Target, septation protein SpoVG from unclassified Elusimicrobiota: MEITEVRITPRPEEKLKAYVDITLDSCFVVHNIRIVKLEKGLRVFMPARKKEDGTYKEIAHPITSDFRKRLEEKILAAYETKSKEIA

Starting antibody Fv: VH: EVQLLESGGGLVQPGGSLRLSCAASGFTVSDYTMGWVRQAPGKGLEWVSSIDVISDNTYYADSVKGRFTISRDNSKNTLYLQMNSLRAEDTAVYYCAKIEGLRGSSALDYWGQGTLVTVSS VL: DIQMTQSPSSLSASVGDRVTITCRASQYIDIYLNWYQQKPGKAPKLLIYSASNLQSGVPSRFSGSGSGTDFTLTISSLQPEDFATYYCQQDYDGPMTFGQGTKVEIK

The two are predicted to dock like this:
């Protein structure tokens, strides 16, 4: 499975740094991925539905650790590139 | 290295108030959804309240809505539960917990040791 | 709210026995079920998340299985330190809810 496009939409917020769209194999898009700045660094949050107890249930996500690592690395690299272009 | 240390429990009359504290070490409370879970003596576990990692929105079980307020002070790395209008059925050991929000799970991966709240006339 | 029903409510077993605890959800919860161990006077400890994933630091004698509504926690060879009450918990929908617990006693 190939990650064929990563689109970064930056946000001017303290924690929420960007919305992310990805395209898989040039034929499937995932919207509403978020990049969040935490004290431990940037973290990628998959699209999720918020539950009545304030916890999240991911609606689209990697199911293997190898793919999750590769996806998050691509997203964060794209974010870094986007941030430099704007700066 | 992760620790959660609750305090502030005690004996209180019905209608009274208490504030519970949960001091965290080994992690930053603002990086996670945090929650309170209680256990009445000899009983099971009941979720009480949560505070969201991203928005700081607060959530409450129906049994405590309007009476309890969860909050956190990020400068002290501490979670709080303000309990007002206490009732006998609020008698329990109160645990604070860290909620893991990754990999599709909302498991409570670290718990404090608990603090006992007794509401009795 | 999703009700979680555990069975048995208690059991006694010898060191070395295979122990099985079941948990049933009142509706479909996919794999969104966690297991906790609570020793007397102590806080609960996460054992298994998402039905079958072993938490870091938990001995490999613990395993979880199931999906949908029926779930099982298995201890392959019971040890003296496994004397505890075990709880399941769903994180699928609504507020999280816990089973009523299963007390495991060592003969």
């Amino acid at each position: 499975m190939e990650i064929t496009e990563v689109r970064i939409t930056p946000r001017p917020e303290e924690k929420l740094k960007a919305y992310v769209d990805i395209t898989l194999d040039s034929c499937f898009v995932v919207h509403n991925i978020r990049i969040v700045k935490l004290e431990k660094g940037l973290r990628v949050f998959m699209p999720a539905r918020k539950k009545e107890d304030g916890t999240y249930k991911e609606i689209a996500h990697p199911i293997t650790s190898d793919f999750r690592k590769r996806l998050e690395e691509k997203i964060l690299a794209a974010y870094e590139t986007k941030s430099k272009e704007i700066a | 290295e992760v620790q959660l240390l609750e305090s502030g429990g005690g004996l209180v009359q019905p209608g009274g108030s208490l504030r519970l504290s949960c001091a965290a070490s080994g992690f930053t409370v603002s990086d996670y959804t945090m929650g309170w879970v209680r256990q009445a003596p000899g009983k099971g576990l009941e979720w009480v309240s949560s505070i969201d990692v991203i928005s700081d929105n607060t959530y409450y079980a129906d049994s405590v809505k309007g009476r309890f307020t969860i909050s956190r002070d990020n400068s002290k790395n501490t979670l709080y539960l303000q309990m007002n209008s206490l009732r006998a059925e609020d008698t329990a050991v109160y645990y604070c917990a860290k909620i893991e929000g990754l990999r599709g799970s909302s498991a409570l991966d670290y718990w404090g040791q608990g603090t006992l709240v007794t509401v009795s006339s | 709210d999703i009700q979680m029903t555990q069975s048995p409510s208690s059991l006694s077993a010898s060191v070395g026995d295979r122990v099985t605890i079941t948990c049933r959800a009142s509706q479909y919860i996919d794999i969104y079920l966690n297991w906790y161990q609570q020793k007397p006077g102590k806080a609960p400890k996460l054992l298994i998340y998402s039905a079958s994933n072993l938490q870091s630091g938990v001995p490999s004698r613990f395993s979880g299985s199931g999906s949908g509504t029926d779930f099982t926690l298995t201890i392959s060879s019971l040890q003296p330190e496994d004397f505890a009450t075990y709880y399941c918990q769903q994180d699928y929908d609504g507020p999280m809810t816990f089973g009523q617990g299963t007390k495991v006693e060592i003969k």

Residues are numbered sequentially along each chain; antibody residues are marked heavy or light, and all others belong to the target. Every structure and binding outcome here came from computation, not experiment.

The site comprised strands and loops rich in charged residues. Heavy CDR-H1 lay against the target's Leu38 to Lys40, and CDR-H2 covered Val36 and Phase-independent hydrophobic neighbour Phe45. CDR-H2, CDR-H3 and the light chain together surrounded the stretch from Arg49 to Glu58. Each mutant was compared with the reference, the best design up to that point.

## Heavy S50Y and light Y32H

Heavy Ser50 hydrogen-bonded to the Asp53 backbone, and light Tyr32 rested on Lys57. Replacing both was predicted to weaken binding greatly. No reliable complex emerged, so crowding by the larger tyrosine near Asp53 remained only a conjecture.

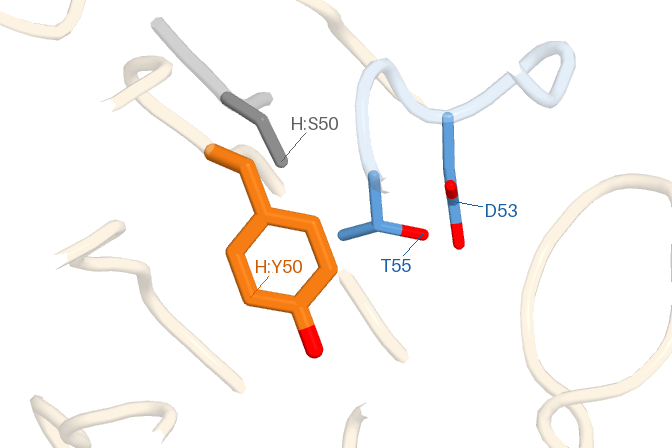
Heavy S50Y near Asp53 and Thr55, with the old side chain gray, the new one orange and target residues blue. These views use one predicted model apiece and draw its polar contacts as dashes; only those that persist from model to model count as bonds in the text.

## Heavy G104Y and light G94D

Heavy Gly104 bonded to Glu58 through its backbone, while light Gly94 grazed Lys51, Glu52 and Asp53. Computed binding went down. Heavy Tyr104 reached His61, Pro62 and Ile63, and light Asp94 pressed against Lys51 to Asp53. Heavy Tyr59 gained Glu52 but lost Lys50. That loss, or placing a carboxylate beside acidic residues, may have outweighed the added contact.

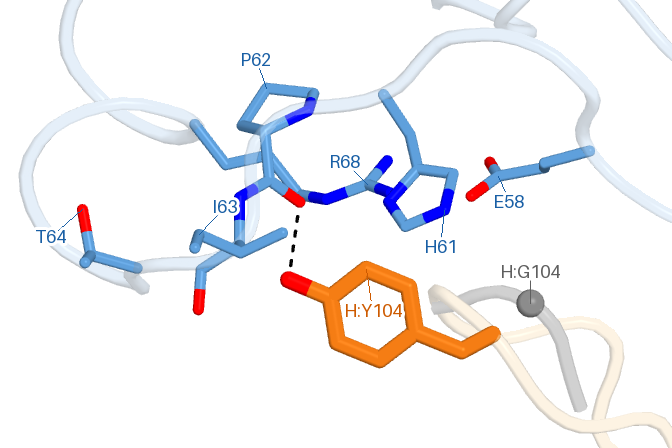
Heavy G104Y with Glu58, His61, Pro62 and Ile63.

## Heavy R103Y and light M96K

Heavy Arg103 only brushed Glu58 and Arg68, and the backbone of light Met96 bonded to Asp53. The mutant underperformed in silico. Heavy Tyr103 lay against Arg68 and heavy Ser106 gained a hydrogen bond to Lys51. Light Lys96, however, touched Asp53 without the backbone bond and sat near Lys51, where repulsion was a plausible cost.

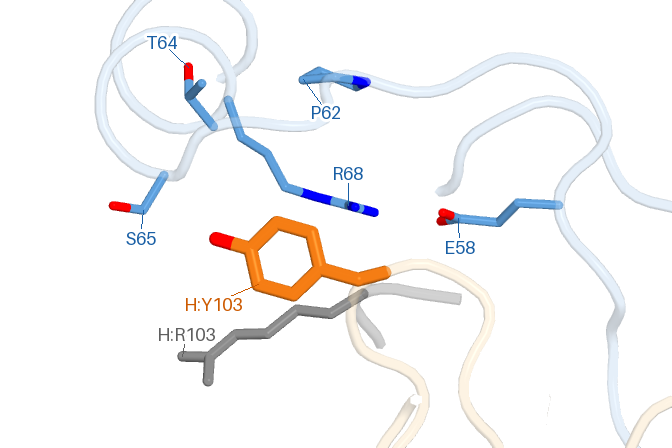
Heavy R103Y with Glu58, Pro62 and Arg68.

## Heavy Y59Q and light G94K

Heavy Tyr59 hydrogen-bonded to Lys50 and covered Lys50, Asp53 and Gly54; light Gly94 skimmed the same turn. Computed binding fell steeply, and the antibody could not be placed with confidence. Losing the broad aromatic surface, or adding bulk at the glycine, could have been responsible.

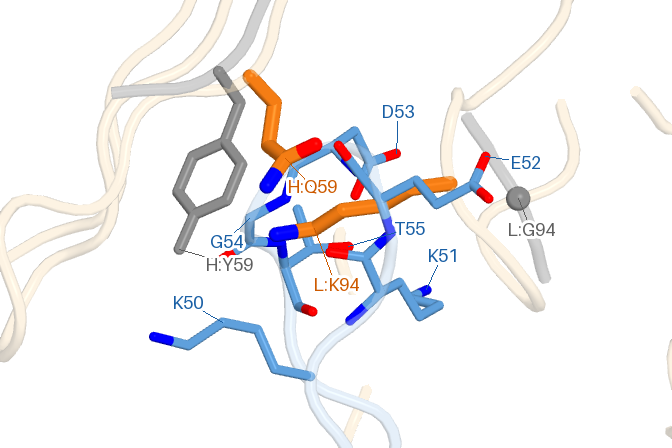
Heavy Y59Q and light G94K laid onto the reference pose, beside Lys50 to Thr55.

## Heavy R103H and light M96F

These substitutions replaced heavy Arg103, at the fringe near Glu58 and Arg68, and light Met96, the backbone partner of Asp53. The mutant underperformed badly in silico. Without a trustworthy structure the cause stayed open, although a rigid phenyl ring might fit poorly where flexible methionine had been.

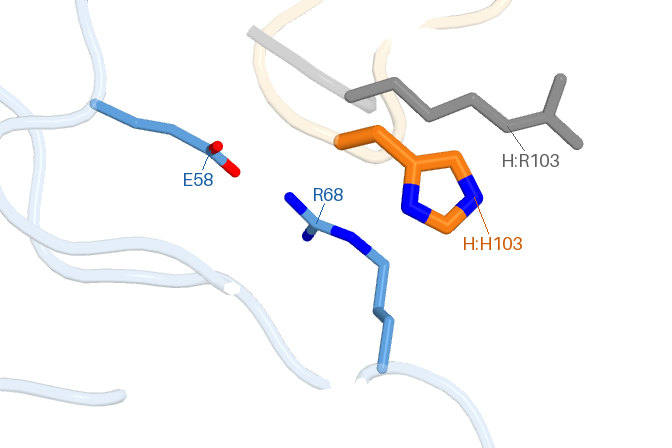
Heavy R103H with Glu58 and Arg68.

## Heavy G101T and S106N

Heavy Gly101 had no stable target contact, whereas heavy Ser106 touched Thr55 and bonded to the Tyr56 backbone. The pair was predicted to strengthen binding and became the reference. Heavy Asn106 preserved the serine's interactions, heavy Thr101 made no lasting contact, and light Tyr92 gained a hydrogen bond to Lys57. A steadier CDR-H3 was one possible explanation.

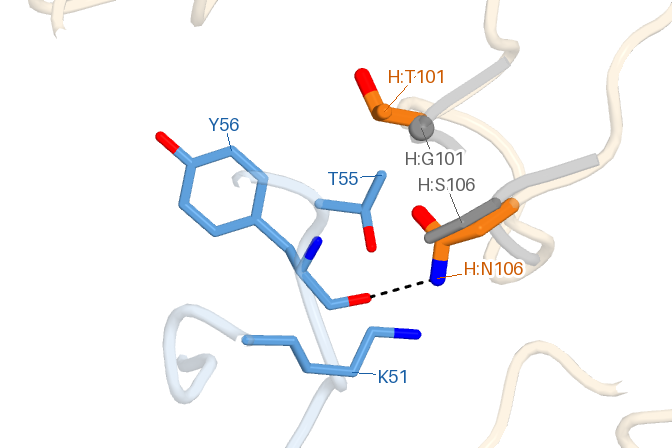
Heavy S106N and G101T with Lys51, Thr55 and Tyr56.

## Heavy D52E and N57D

In the new reference, heavy Asp52 formed a salt bridge with Lys50 and both touched and hydrogen-bonded to Tyr56; heavy Asn57 had no regular partner. Computed binding went up, and both substitutions were carried forward. The longer heavy Glu52 kept those interactions and also lay along Lys50, while heavy Asp57 added its own salt bridge to that lysine. Fuller charge pairing probably explained the gain.

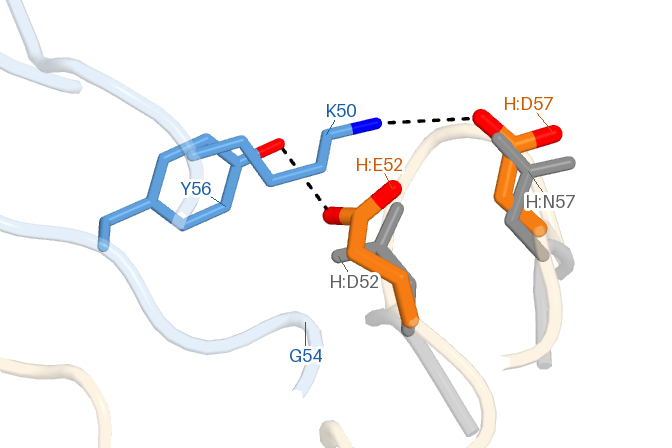
Heavy D52E and N57D with Lys50, Gly54 and Tyr56.

## Heavy Y32L and E52G

Heavy Tyr32 lay against Lys40 and hydrogen-bonded to it, and heavy Glu52 held Lys50 and Tyr56. Predicted binding weakened sharply. Heavy Leu32 merely grazed Arg43, heavy Gly52 made no stable contact, and light Tyr92 lost its bond to Lys57. Stripping polar anchors from separate parts of the site was the likely cause.

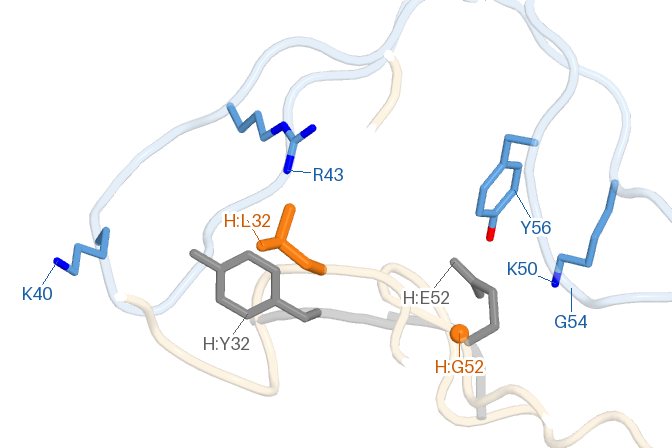
Heavy E52G and Y32L with Lys40, Arg43, Lys50 and Tyr56.

## Heavy S30D and S50K

The backbone of heavy Ser30 bonded to Lys15, and heavy Ser50 bonded to the Asp53 backbone. Computed binding dropped far below that of the reference, with no dependable binding mode. Although both new charges looked complementary to those partners, lysine may have been too long for heavy position 50.

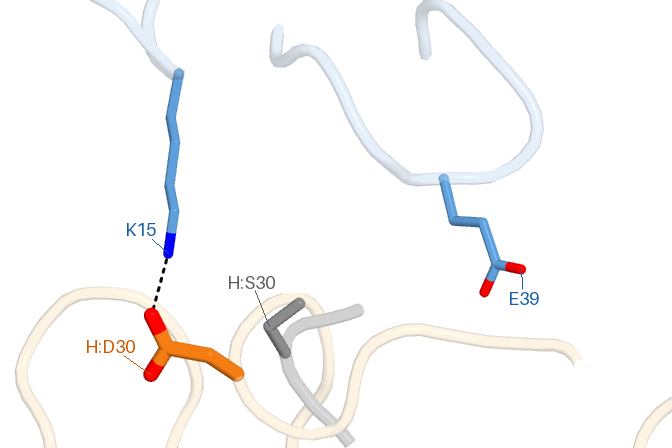
Heavy S30D with Lys15 and Glu39.

## Heavy E52H and D57E

Heavy Glu52 and Asp57 both paired with Lys50, the former also engaging Tyr56. This mutant underperformed in silico. Heavy Glu57 kept a salt bridge, but heavy His52 only brushed Gly54, and heavy Tyr59 lost its hydrogen bond to Lys50. As with glycine earlier, removing the acid at heavy position 52 seemed the likelier cost.

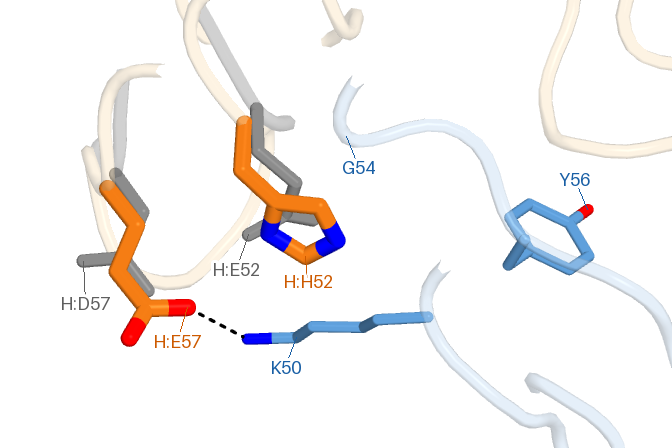
Heavy E52H and D57E with Lys50, Gly54 and Tyr56.

## Heavy G104P and A107V

Heavy Gly104 by now scarcely reached Glu58, and heavy Ala107 had no steady contact. The mutant outperformed the reference in silico and replaced it. Neither new residue engaged the target consistently, so contacts did not explain the result. Proline and β-branched valine both restrict the backbone and may have preorganized CDR-H3.

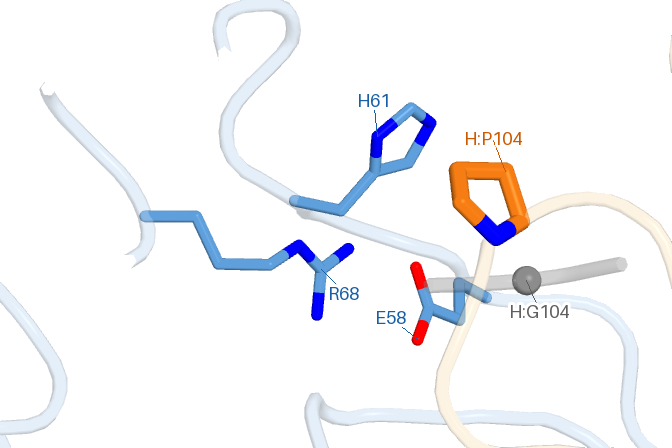
Heavy G104P with Glu58, His61 and Arg68.

## Heavy D31E and light Y92F

Heavy Asp31 fitted against Leu38 to Lys40 and bonded to the Glu39 and Lys40 backbones; light Tyr92 touched and hydrogen-bonded to Lys57. Computed binding went down markedly. Heavy Glu31 lost Lys40, and light Phe92, lacking a hydroxyl, kept only its packing. Heavy Thr28, Tyr32 and Val53 also lost interactions, while heavy Arg103 bonded to Val44 and Glu72 but approached the like-charged Arg43. These conservative changes appeared to have shifted the wider interface.

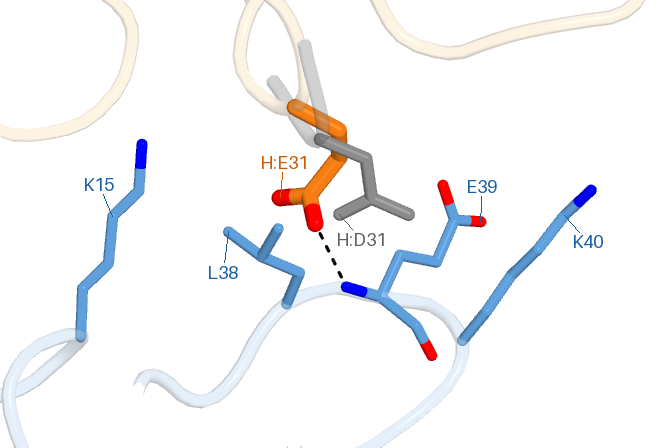
Heavy D31E with Lys15, Leu38, Glu39 and Lys40.

## Heavy S50N and I54E

Heavy Ser50 bonded to the Asp53 backbone, and heavy Ile54 sat on Val36 and Phe45. The substitutions were predicted to weaken binding. Heavy Asn50 retained the bond, and heavy Glu54 kept its neighbours while adding a salt bridge to Arg34, but heavy Val53 left Phe45. The new ion pair probably did not repay putting charge on a hydrophobic patch.

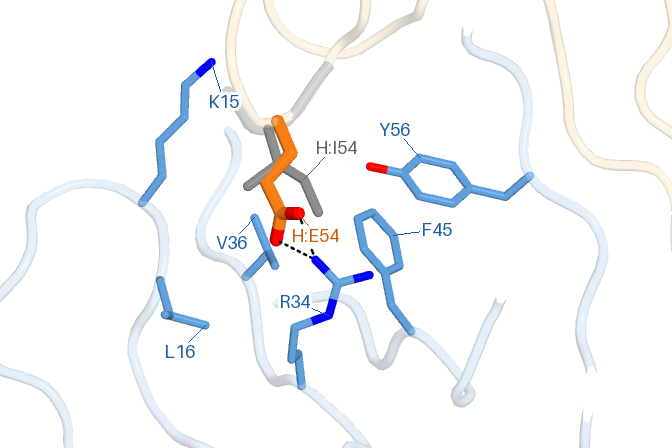
Heavy I54E with Arg34, Val36 and Phe45.

## Heavy I99N and R103K

Heavy Ile99 and Arg103 made only glancing contact with Thr55 and Glu58, respectively. Computed binding declined. Heavy Asn99 still grazed Thr55, and heavy Lys103 had no steady partner. Such small contact changes explained little, though the isoleucine may have supported the loop internally.

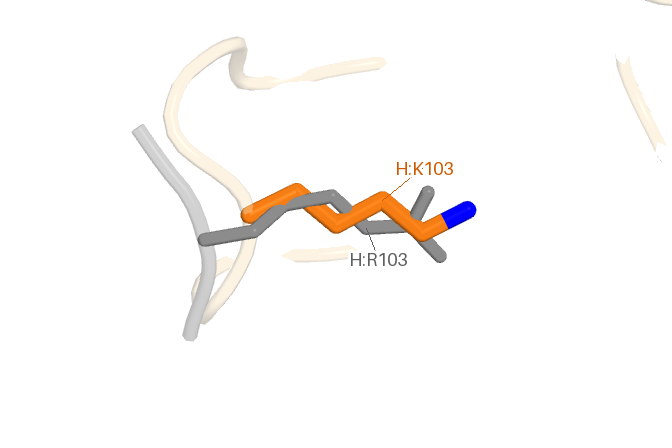
Close-up of heavy R103K, with no target residue near enough to draw.

## Heavy I99N and light P95N

Heavy Ile99 lay at the edge of Thr55, and light Pro95 rested on Glu52. Predicted binding weakened severely, and no credible complex was obtained. The drop exceeded that with heavy I99N and R103K, hinting that the proline helped to shape CDR-L3, although it was never replaced alone.

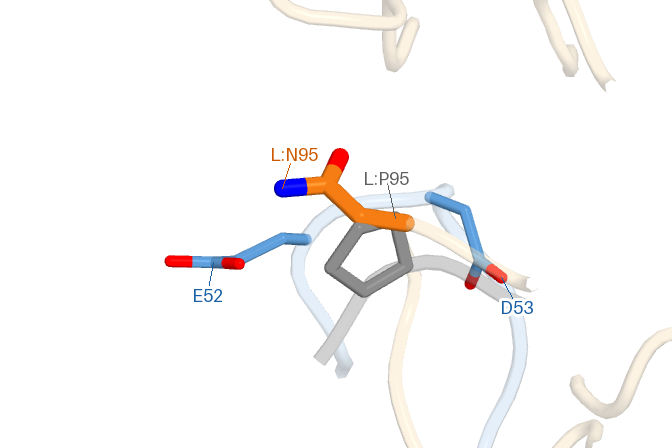
Light P95N laid onto the reference pose, beside Glu52 and Asp53.

## The resulting design and its site

The best design overall was: VH: EVQLLESGGGLVQPGGSLRLSCAASGFTVSDYTMGWVRQAPGKGLEWVSSIEVISDDTYYADSVKGRFTISRDNSKNTLYLQMNSLRAEDTAVYYCAKIETLRPSNVLDYWGQGTLVTVSS VL: DIQMTQSPSSLSASVGDRVTITCRASQYIDIYLNWYQQKPGKAPKLLIYSASNLQSGVPSRFSGSGSGTDFTLTISSLQPEDFATYYCQQDYDGPMTFGQGTKVEIK

It carried heavy D52E, N57D, G101T, G104P, S106N and A107V, and far outperformed the starting antibody in silico. In its confidently modelled interface, heavy Thr101 also touched Tyr56, heavy Leu102 lay on Arg43 and Phe45, and heavy Ser55 hydrogen-bonded to Lys50.

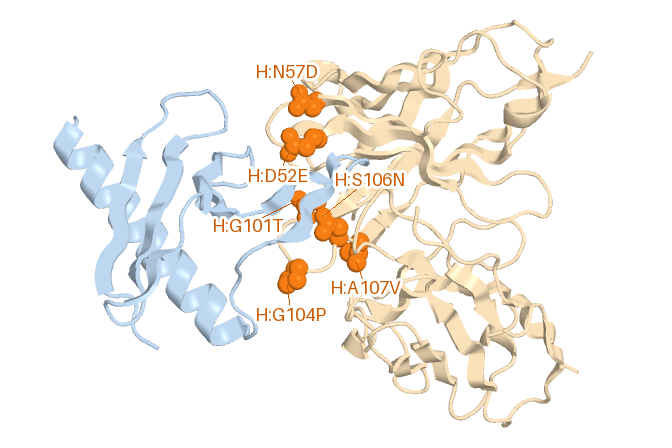
The final complex, with the target pale blue, the antibody pale orange and substituted side chains as orange spheres.

Because substitutions came in pairs, individual contributions remained inferences. The predictions favored acids at heavy positions 52 and 57 around Lys50, supported by heavy Tyr59, and hydrophobic heavy Val53 and Ile54 over Val36 and Phe45. They favored short heavy Asp31 against the Glu39 and Lys40 backbones, with tyrosines at heavy 32 and light 92 for Lys40 and Lys57. Heavy position 106 suited a small polar residue that bonded to the Tyr56 backbone, and restrictive residues suited the rest of CDR-H3, alongside the original heavy Ile99 and Arg103.

Around the Lys51 to Asp53 turn, the predictions favored keeping heavy Ser50 and light Gly94, Pro95 and Met96. They disfavored added bulk or charge there, charge on the hydrophobic patch, and new peripheral contacts gained at the expense of established ones.